# Mutating a nanobody against an ArsR-type helix-turn-helix protein

The target is an HTH ArsR-type domain-containing protein from Betaproteobacteria.

Target sequence: MNNSDEVFEALAACFRVLSEPTRLKIMHAVCEKEMSVSQIVEELGATQTNISRHLGLMHRGGVLLRRKQGSQVYYRLADAAMADICRSVCSRIAGQLDARQPLRGALMKLMPRKRAAARPAPSRAAR

Starting nanobody: QVQLQESGGGLVQAGGSLRLSCAASGNTYGVNSMGWYRQAPGKEREFVAAITYFGVIKYADSVKGRFTISRDNAKNTVYLQMNSLKPEDTAVYYCASPYREYWGQGTQVTVSS

Co-folded model of the target and the binder:
Amino acid sequence: MNNSDEVFEALAACFRVLSEPTRLKIMHAVCEKEMSVSQIVEELGATQTNISRHLGLMHRGGVLLRRKQGSQVYYRLADAAMADICRSVCSRIAGQLDARQPLRGALMKLMPRKRAAARPAPSRAAR
Amino acid sequence: QVQLQESGGGLVQAGGSLRLSCAASGNTYGVNSMGWYRQAPGKEREFVAAITYFGVIKYADSVKGRFTISRDNAKNTVYLQMNSLKPEDTAVYYCASPYREYWGQGTQVTVSS
């Protein structure tokens, strides 16, 4: 048996879990802080059923840890390696947003633009 | 870990407008919901508006239609555009980060009649 092959198979499975836009958004949301299922649902503006399905996949895939406290279920990044991956993902997202802003500005100068309303969903107040 | 800095407060006549800004700095990866609270003299601090990283917005009923919250995720900055200001909007406005961990120092908004 080749231990190196098993490690690469496990790593590939981890990246398959991350290869999905909703799961990347969840990763972004919990990057620096543990969050409950309801907090993640509110943050993303998605359904609880959809979010719970993705959280289950991420937990089984070793990306997230789950913790139950009272009636709430919380998720956080599984370890320091996942946190480093998350920060790299967040850095790439920020870089892509910066790159899009110059292009978006140029396009707006060429044609009138009406900004589509942000999609409303139940929001939560910061305390 | 995260520092919040408000700006844009000041004195304005009733019916006027102000734009508040809140810039987040420090370890800002995964900064989620950001929002505004206000506290008028002799009153409790009250919720004004909040916006998540993904654009989910909530307003207090007292400001709906007059205030607009927005954010620029590239700059980790949230804005509160306050139009049709009333003397009742006079307060110290505080920026808050998600889940009650960080608060800014506050910026004074004074609306004269």
């Amino acid at each position: 048996m080749n231990n190196s092959d098993e490690v690469f198979e496990a790593l590939a499975a981890c990246f398959r879990v991350l290869s999905e836009p909703t799961r990347l958004k969840i990763m972004h949301a919990v990057c620096e802080k543990e969050m409950s299922v309801s907090q993640i649902v509110e943050e993303l503006g998605a359904t609880q059923t959809n979010i719970s399905r993705h959280l289950g996949l991420m937990h089984r895939g070793g990306v997230l840890l789950r913790r139950k406290q009272g009636s709430q279920v919380y998720y956080r990044l599984a370890d320091a390696a996942m946190a480093d991956i998350c920060r790299s993902v967040c850095s790439r997202i920020a870089g892509q947003l910066d790159a899009r802003q110059p292009l978006r500005g140029a396009l707006m100068k060429l044609m009138p633009r009406k900004r589509a309303a942000a999609r409303p969903a139940p929001s939560r107040a910061a305390r | 870990q995260v520092q919040l800095q408000e700006s844009g407060g000041g004195l304005v006549q009733a019916g006027g407008s102000l734009r508040l800004s809140c810039a987040a700095s420090g370890n800002t990866y995964g900064v989620n919901s950001m929002g505004w609270y206000r506290q008028a003299p002799g009153k409790e601090r009250e919720f004004v508006a909040a916006i998540t990283y993904f654009g989910v917005i909530k307003y207090a009923d007292s400001v709906k239609g007059r205030f607009t919250i927005s954010r620029d995720n590239a700059k980790n900055t949230v804005y509160l555009q306050m139009n049709s200001l009333k003397p009742e909007d006079t307060a110290v406005y505080y920026c808050a980060s998600p889940y009650r961990e960080y608060w800014g120092q506050g910026t004074q908004v004074t609306v004269s009649s």

The site is largely helical. It combines the target's acidic Glu32 and Glu43 with basic Lys25, Lys33 and Arg87 and nonpolar Ala29 and Leu44. All structures and binding outcomes here are computed predictions, not measurements. Residues are numbered sequentially along each chain, and each step mutates the working design, the best so far.

## Step 1: Y53L

The binder's Tyr53, in CDR2, rests against target His28, while its backbone hydrogen-bonds to Glu43. The leucine variant is predicted to bind far less strongly than the starting design. No reliable pose emerges, but leucine may be a poor substitute for a flat ring against histidine.

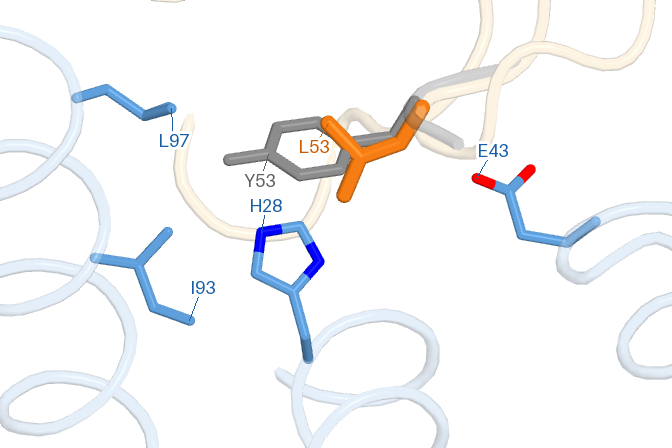
Y53L on the earlier pose, with the old side chain gray, the new one orange, and target residues including His28 and Glu43 blue. In every panel, a dashed line is a polar contact in that particular model; a bond that most other predictions lack is treated as absent in the text.

## Step 2: S97T

Ser97 in CDR3 makes no lasting target contact. With threonine there, much predicted affinity is lost. The pose is uncertain, and the contacts do not explain the loss.

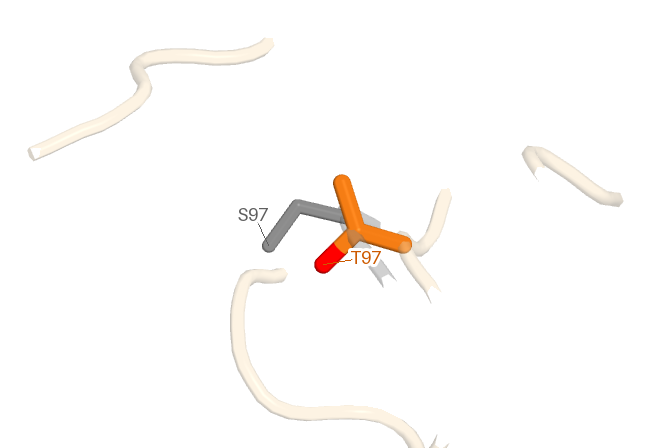
S97T, with no target residue near enough to draw.

## Step 3: G55L

Gly55 in CDR2 also lacks a steady target partner. When leucine is modeled, the complex is greatly destabilized and has no dependable pose. The loop may need a backbone shape that glycine adopts more easily.

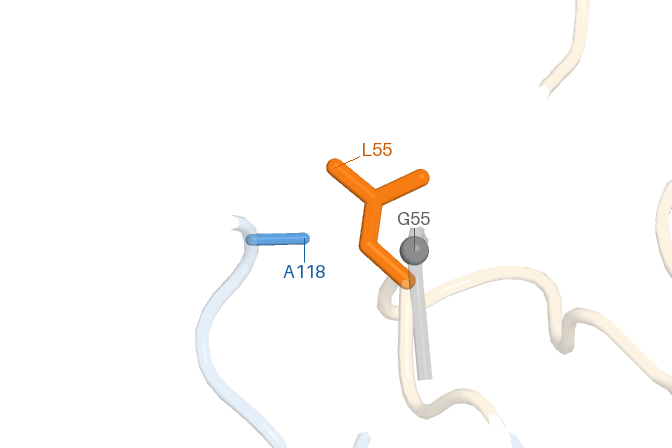
G55L on the earlier pose, with target Ala118.

## Step 4: G30M

Gly30 in CDR1 grazes target His28, Ala29, Cys31 and Cys90. Methionine here is expected to make a far poorer binder. Its placement is unresolved, though a loop this close to the target may have little room for a side chain.

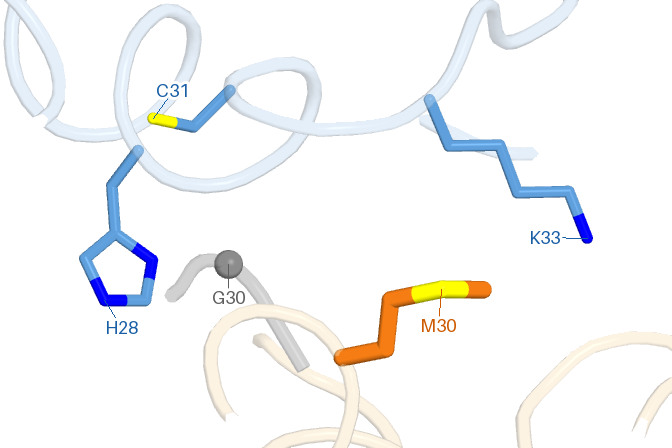
G30M on the earlier pose, with target His28, Cys31 and Lys33.

## Step 5: N32R/V56I

Asn32 in CDR1 lies against target Ala29 and Glu43 and hydrogen-bonds to the Ala29 backbone. Val56 in CDR2 brushes the target from Glu42 to Gly45. In the model, the double variant seems to bind far less strongly. It has no clear pose, and neither mutation can be blamed alone.

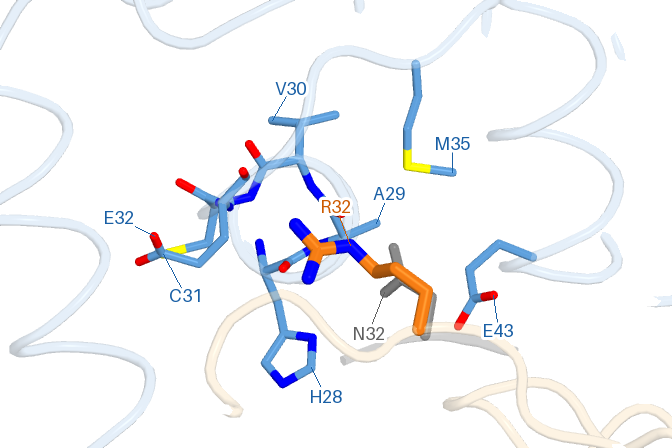
N32R on the earlier pose, with target residues including Ala29, Met35 and Glu43.

## Step 6: T52L/F54W

In CDR2, Thr52 touches target Glu43 and hydrogen-bonds to its backbone, while Phe54 sits among target Lys25, His28, Glu43 and Leu44. The two mutations cost a great deal of predicted affinity, and the pose is undefined. Leucine removes a hydroxyl and tryptophan adds bulk, so either could spoil the fit.

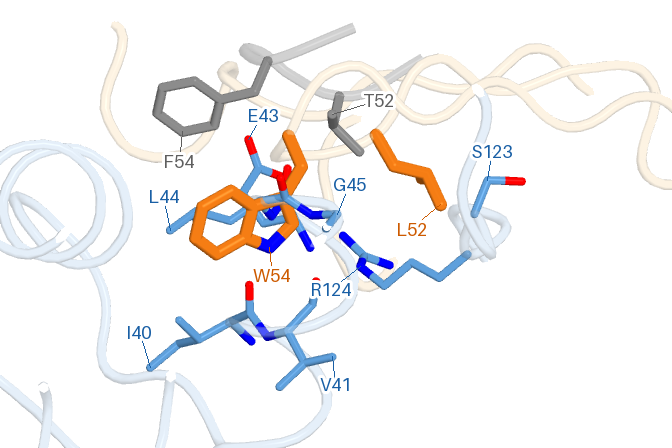
T52L/F54W on the earlier pose, with target residues including Glu43, Leu44 and Gly45.

## Step 7: N32M

The binder's Asn32, against target Ala29 and Glu43, now changes alone. With methionine, the modeled complex is strongly destabilized. No trustworthy pose remains to show whether the cause is greater length or lost polarity.

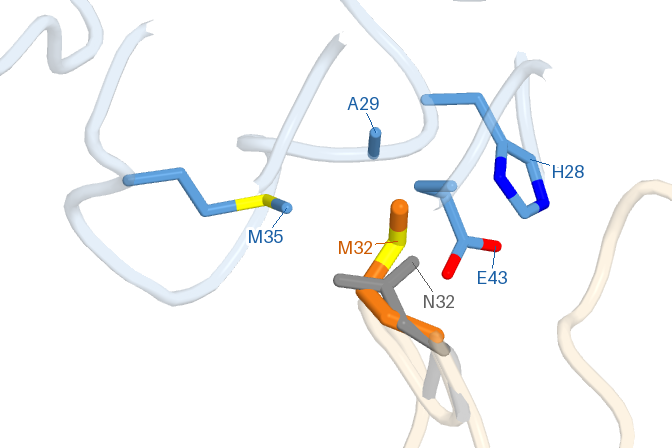
N32M on the earlier pose, with target His28, Ala29, Met35 and Glu43.

## Step 8: Y29R

Tyr29 in CDR1 lies across target Glu32, Arg87, Cys90 and Ser91. Arginine here is predicted to make a better binder, and the variant becomes the working design.

The pose shifts. Arg29 touches target Cys31, Glu32, Arg87 and Cys90 and forms a salt bridge with Glu32, while framework Ala74 meets target Gln101. The new charge pair plausibly outweighs repulsion from nearby Arg87.

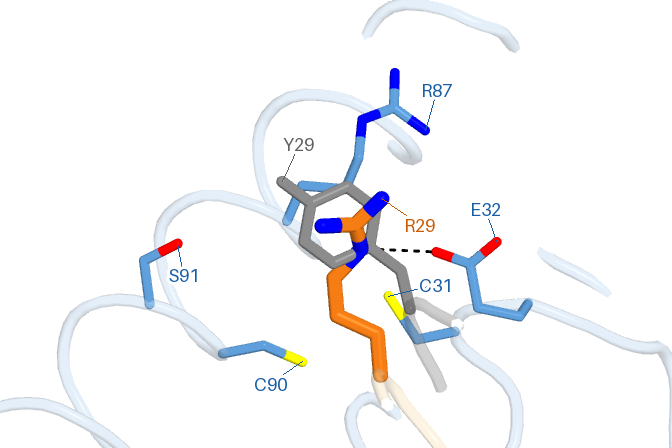
Y29R with target Cys31, Glu32, Arg87, Cys90 and Ser91.

## Step 9: G30S

The binder's Gly30 now skims target His28 and Ala29. The serine variant is predicted to bind much more weakly than the working design and finds no settled pose. Since small serine and large methionine both fare badly, the position may require glycine's flexibility or minimal size.

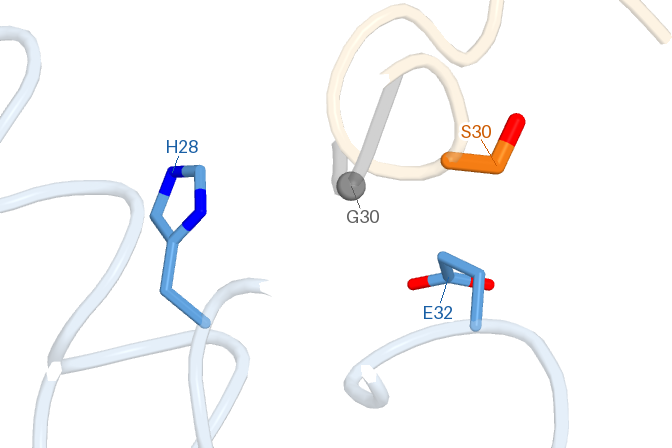
G30S on the earlier pose, with target His28 and Glu32.

## Step 10: N32T/P98D

The binder's Asn32 still touches target Glu43 and bonds to the Ala29 backbone, whereas Pro98 in CDR3 has no persistent contact. As a result of these mutations, computed affinity falls sharply. The pose is unreliable, and this step cannot separate their effects.

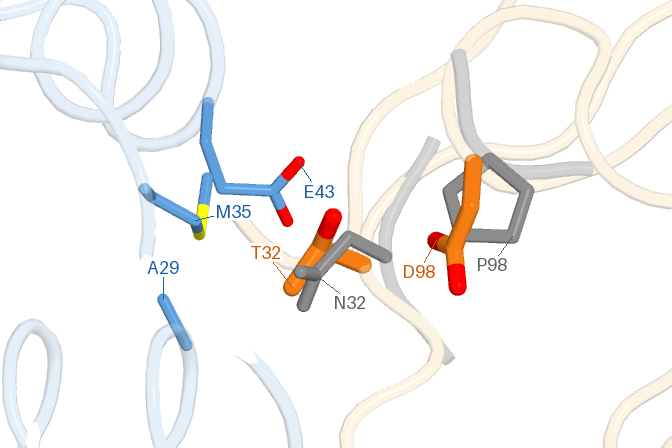
N32T/P98D on the earlier pose, with target Ala29, Met35 and Glu43.

## Step 11: N32T/S33R

The same replacement of Asn32, beside target Ala29, is paired with arginine at Ser33 of CDR1, whose backbone hydrogen-bonds to target Glu43. When the pair is modeled, the complex is stabilized, and both mutations join Y29R in the working design.

Thr32 gives up the bond to Ala29 but nestles against target Ala29, Met35 and Glu43. Arg33 keeps the backbone bond and adds a salt bridge to target Glu42. Together, a compact residue and a long cationic one appear to suit this acidic stretch of helix.

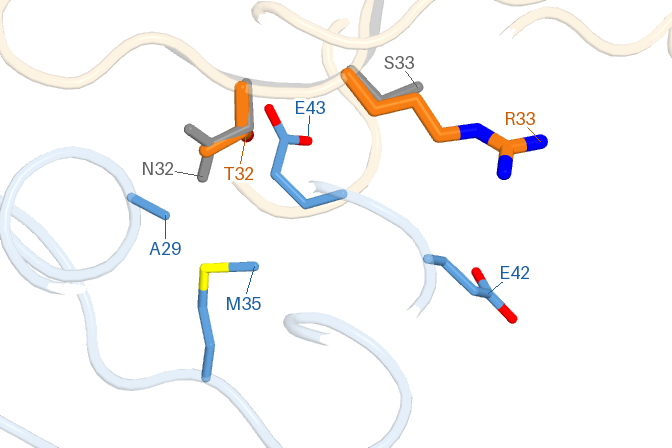
N32T/S33R with target Ala29, Met35, Glu42 and Glu43.

## Step 12: P98D

The binder's Pro98, still without a steady partner, now becomes aspartate in a single mutation. The result is expected to be a better binder and is carried forward.

In a shifted pose, Asp98 forms a salt bridge with target Lys33, which also gains a hydrogen bond from the binder's Gly30 backbone. Binder Asn27 and Thr52 settle against target Glu32 and Glu42, respectively, while binder Tyr99 loses a hydrogen bond to Glu42. Pairing with the lysine probably drives the gain. This design differs from the step 10 variant only by S33R, so the combination of Thr32 and Asp98 appears to depend on Arg33.

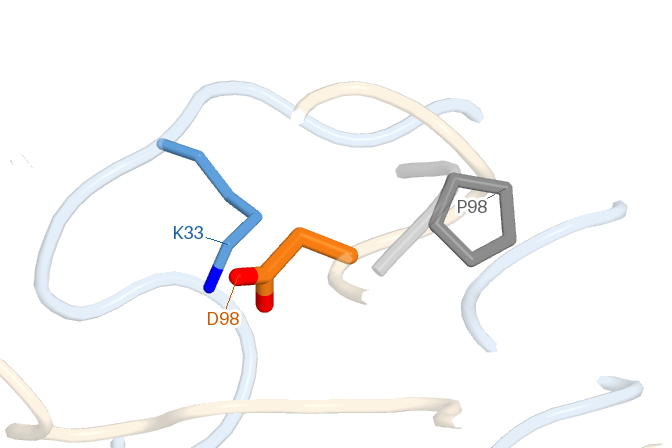
P98D with target Lys33, the old binder laid onto the new pose.

## Step 13: T52N

The binder's Thr52 now contacts target Glu42 and Glu43 and retains its bond to the Glu43 backbone. The asparagine variant seems, by prediction, to bind far less strongly, with no convincing pose. Asparagine can form hydrogen bonds, but perhaps not with the geometry needed here.

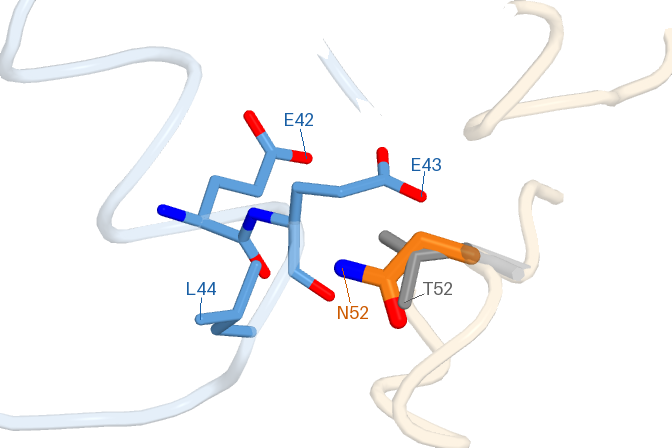
T52N on the earlier pose, with target Glu42, Glu43 and Leu44.

## Step 14: T52S/K58E

Serine trims a methyl from Thr52, beside target Glu42 and Glu43. Glutamate reverses the charge of Lys58 in CDR2, which touches target Arg127. Together they cause a large loss of predicted affinity and leave the pose in doubt. Although glutamate could attract arginine, no benefit is evident, and either mutation could be responsible.

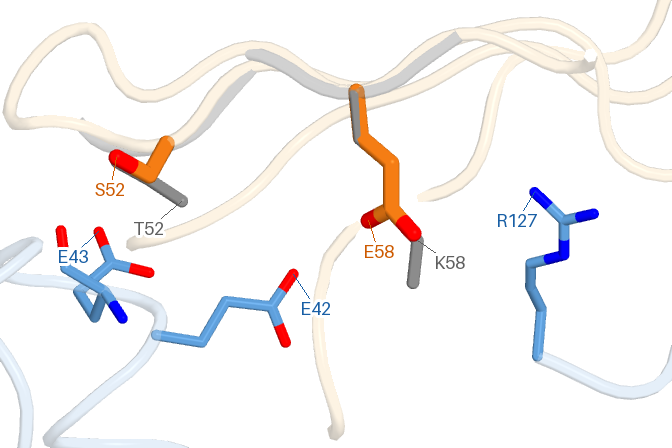
T52S/K58E on the earlier pose, with target Glu42, Glu43 and Arg127.

## Step 15: F54E/Y99L

The binder's Phe54 leans on target Lys25, Glu43 and Leu44. Tyr99 in CDR3 covers target Met35 and Gln39 and hydrogen-bonds to Glu43 and the Gln39 backbone. With both replaced, the modeled complex is severely destabilized and cannot be placed reliably. Losing two rings and a hydroxyl may contribute, as may bringing a negative charge near Glu43.

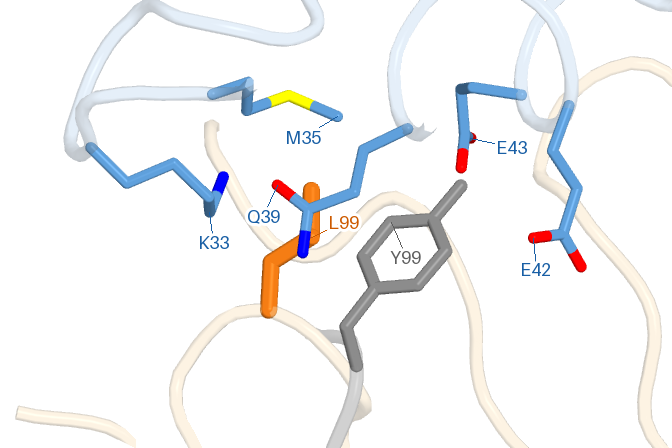
Y99L on the earlier pose, with target residues including Met35, Gln39 and Glu43.

## Step 16: T52R

Arginine replaces the binder's Thr52, next to target Glu42 and Glu43. The prediction is a far poorer binder, without a well-defined pose. The charge is complementary, but the long side chain probably cannot reproduce threonine's close approach to the target backbone.

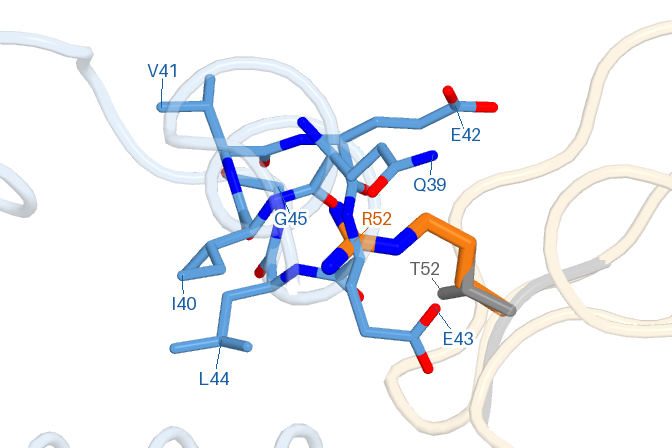
T52R on the earlier pose, with target residues Gln39 through Gly45.

## Step 17: F54Y

Tyrosine adds a hydroxyl to the binder's Phe54, which contacts target Lys25, Glu43 and Leu44. This variant is predicted to bind less strongly than the working design.

Tyr54 keeps those contacts, reaches target His28 and Ala29, and hydrogen-bonds to His28 and the backbones of Lys25 and Ala29. The pose shifts, so binder Arg29 presses on target Glu32 and binder Thr32 bonds to target Lys33 and Glu43. However, Thr32 leaves Ala29, and binder Asn27 loses its packing and hydrogen bond with Glu32. These losses, with the cost of stripping water from the hydroxyl, may outweigh the new bonds.

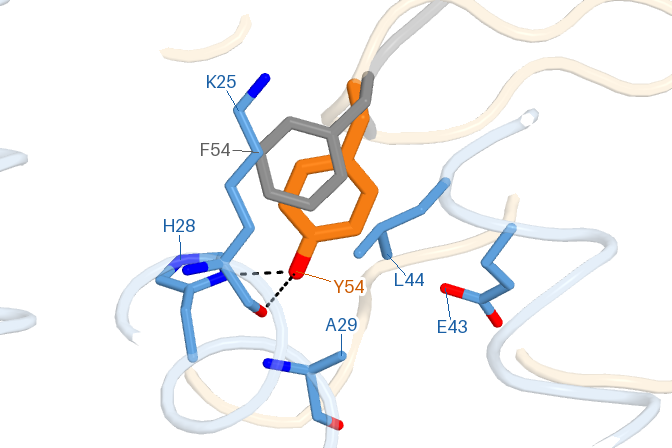
F54Y with target Lys25, His28, Ala29, Glu43 and Leu44.

## Step 18: T52M

Methionine replaces the binder's Thr52, which touches target Glu42 and bonds to the Glu43 backbone. As a result, predicted affinity drops steeply, and no credible pose is found. As with the other replacements here, a likely cause is the loss of threonine's short, branched, hydroxyl-bearing shape.

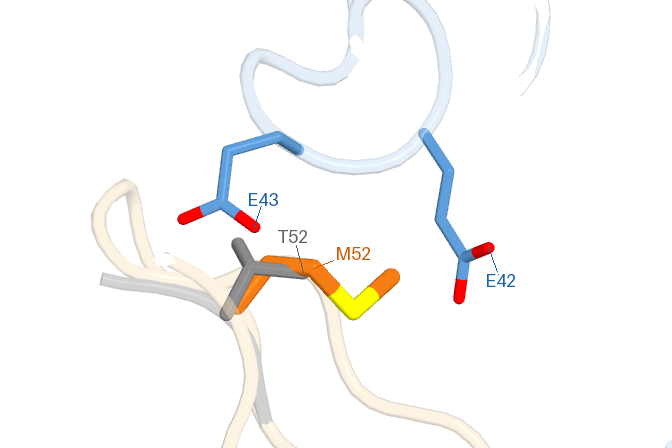
T52M on the earlier pose, with target Glu42 and Glu43.

## The final design: Y29R/N32T/S33R/P98D

The design from step 12 is the best overall. It is predicted to bind far better than the starting nanobody, and its interface is modeled with confidence.

Final sequence: QVQLQESGGGLVQAGGSLRLSCAASGNTRGVTRMGWYRQAPGKEREFVAAITYFGVIKYADSVKGRFTISRDNAKNTVYLQMNSLKPEDTAVYYCASDYREYWGQGTQVTVSS

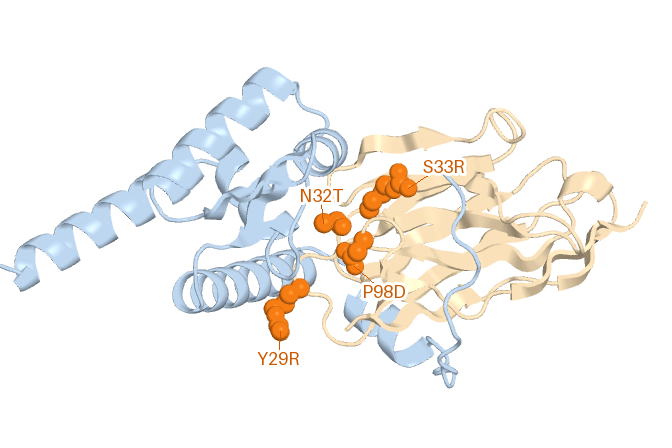
The final complex, with the target pale blue, the binder pale orange and the mutated side chains as orange spheres.

## What this target wants

The predictions favor charge pairs spread across the site: binder Arg29 with target Glu32, binder Arg33 with target Glu42, and binder Asp98 with target Lys33. Compact Thr32 and Asp98 succeed here only in designs that also carry Arg33.

Target Glu43 is the hub, hydrogen-bonding with the binder's Arg33, Thr52, Tyr53 and Tyr99. Around it, the models favor threonine at binder position 52, tyrosine at 53 against target His28, and phenylalanine at 54 against target Lys25 and Leu44. Tyr99 also looks worth keeping, though it is never mutated alone.

The predictions disfavor replacing the binder's Thr52, adding side chains at Gly30 or Gly55, placing a long residue at position 32, or branching Ser97 to threonine. Neither a nearby opposite charge nor extra hydrogen bonds guarantee a predicted gain, and a new side chain appears to help only when the surrounding loops can accommodate it.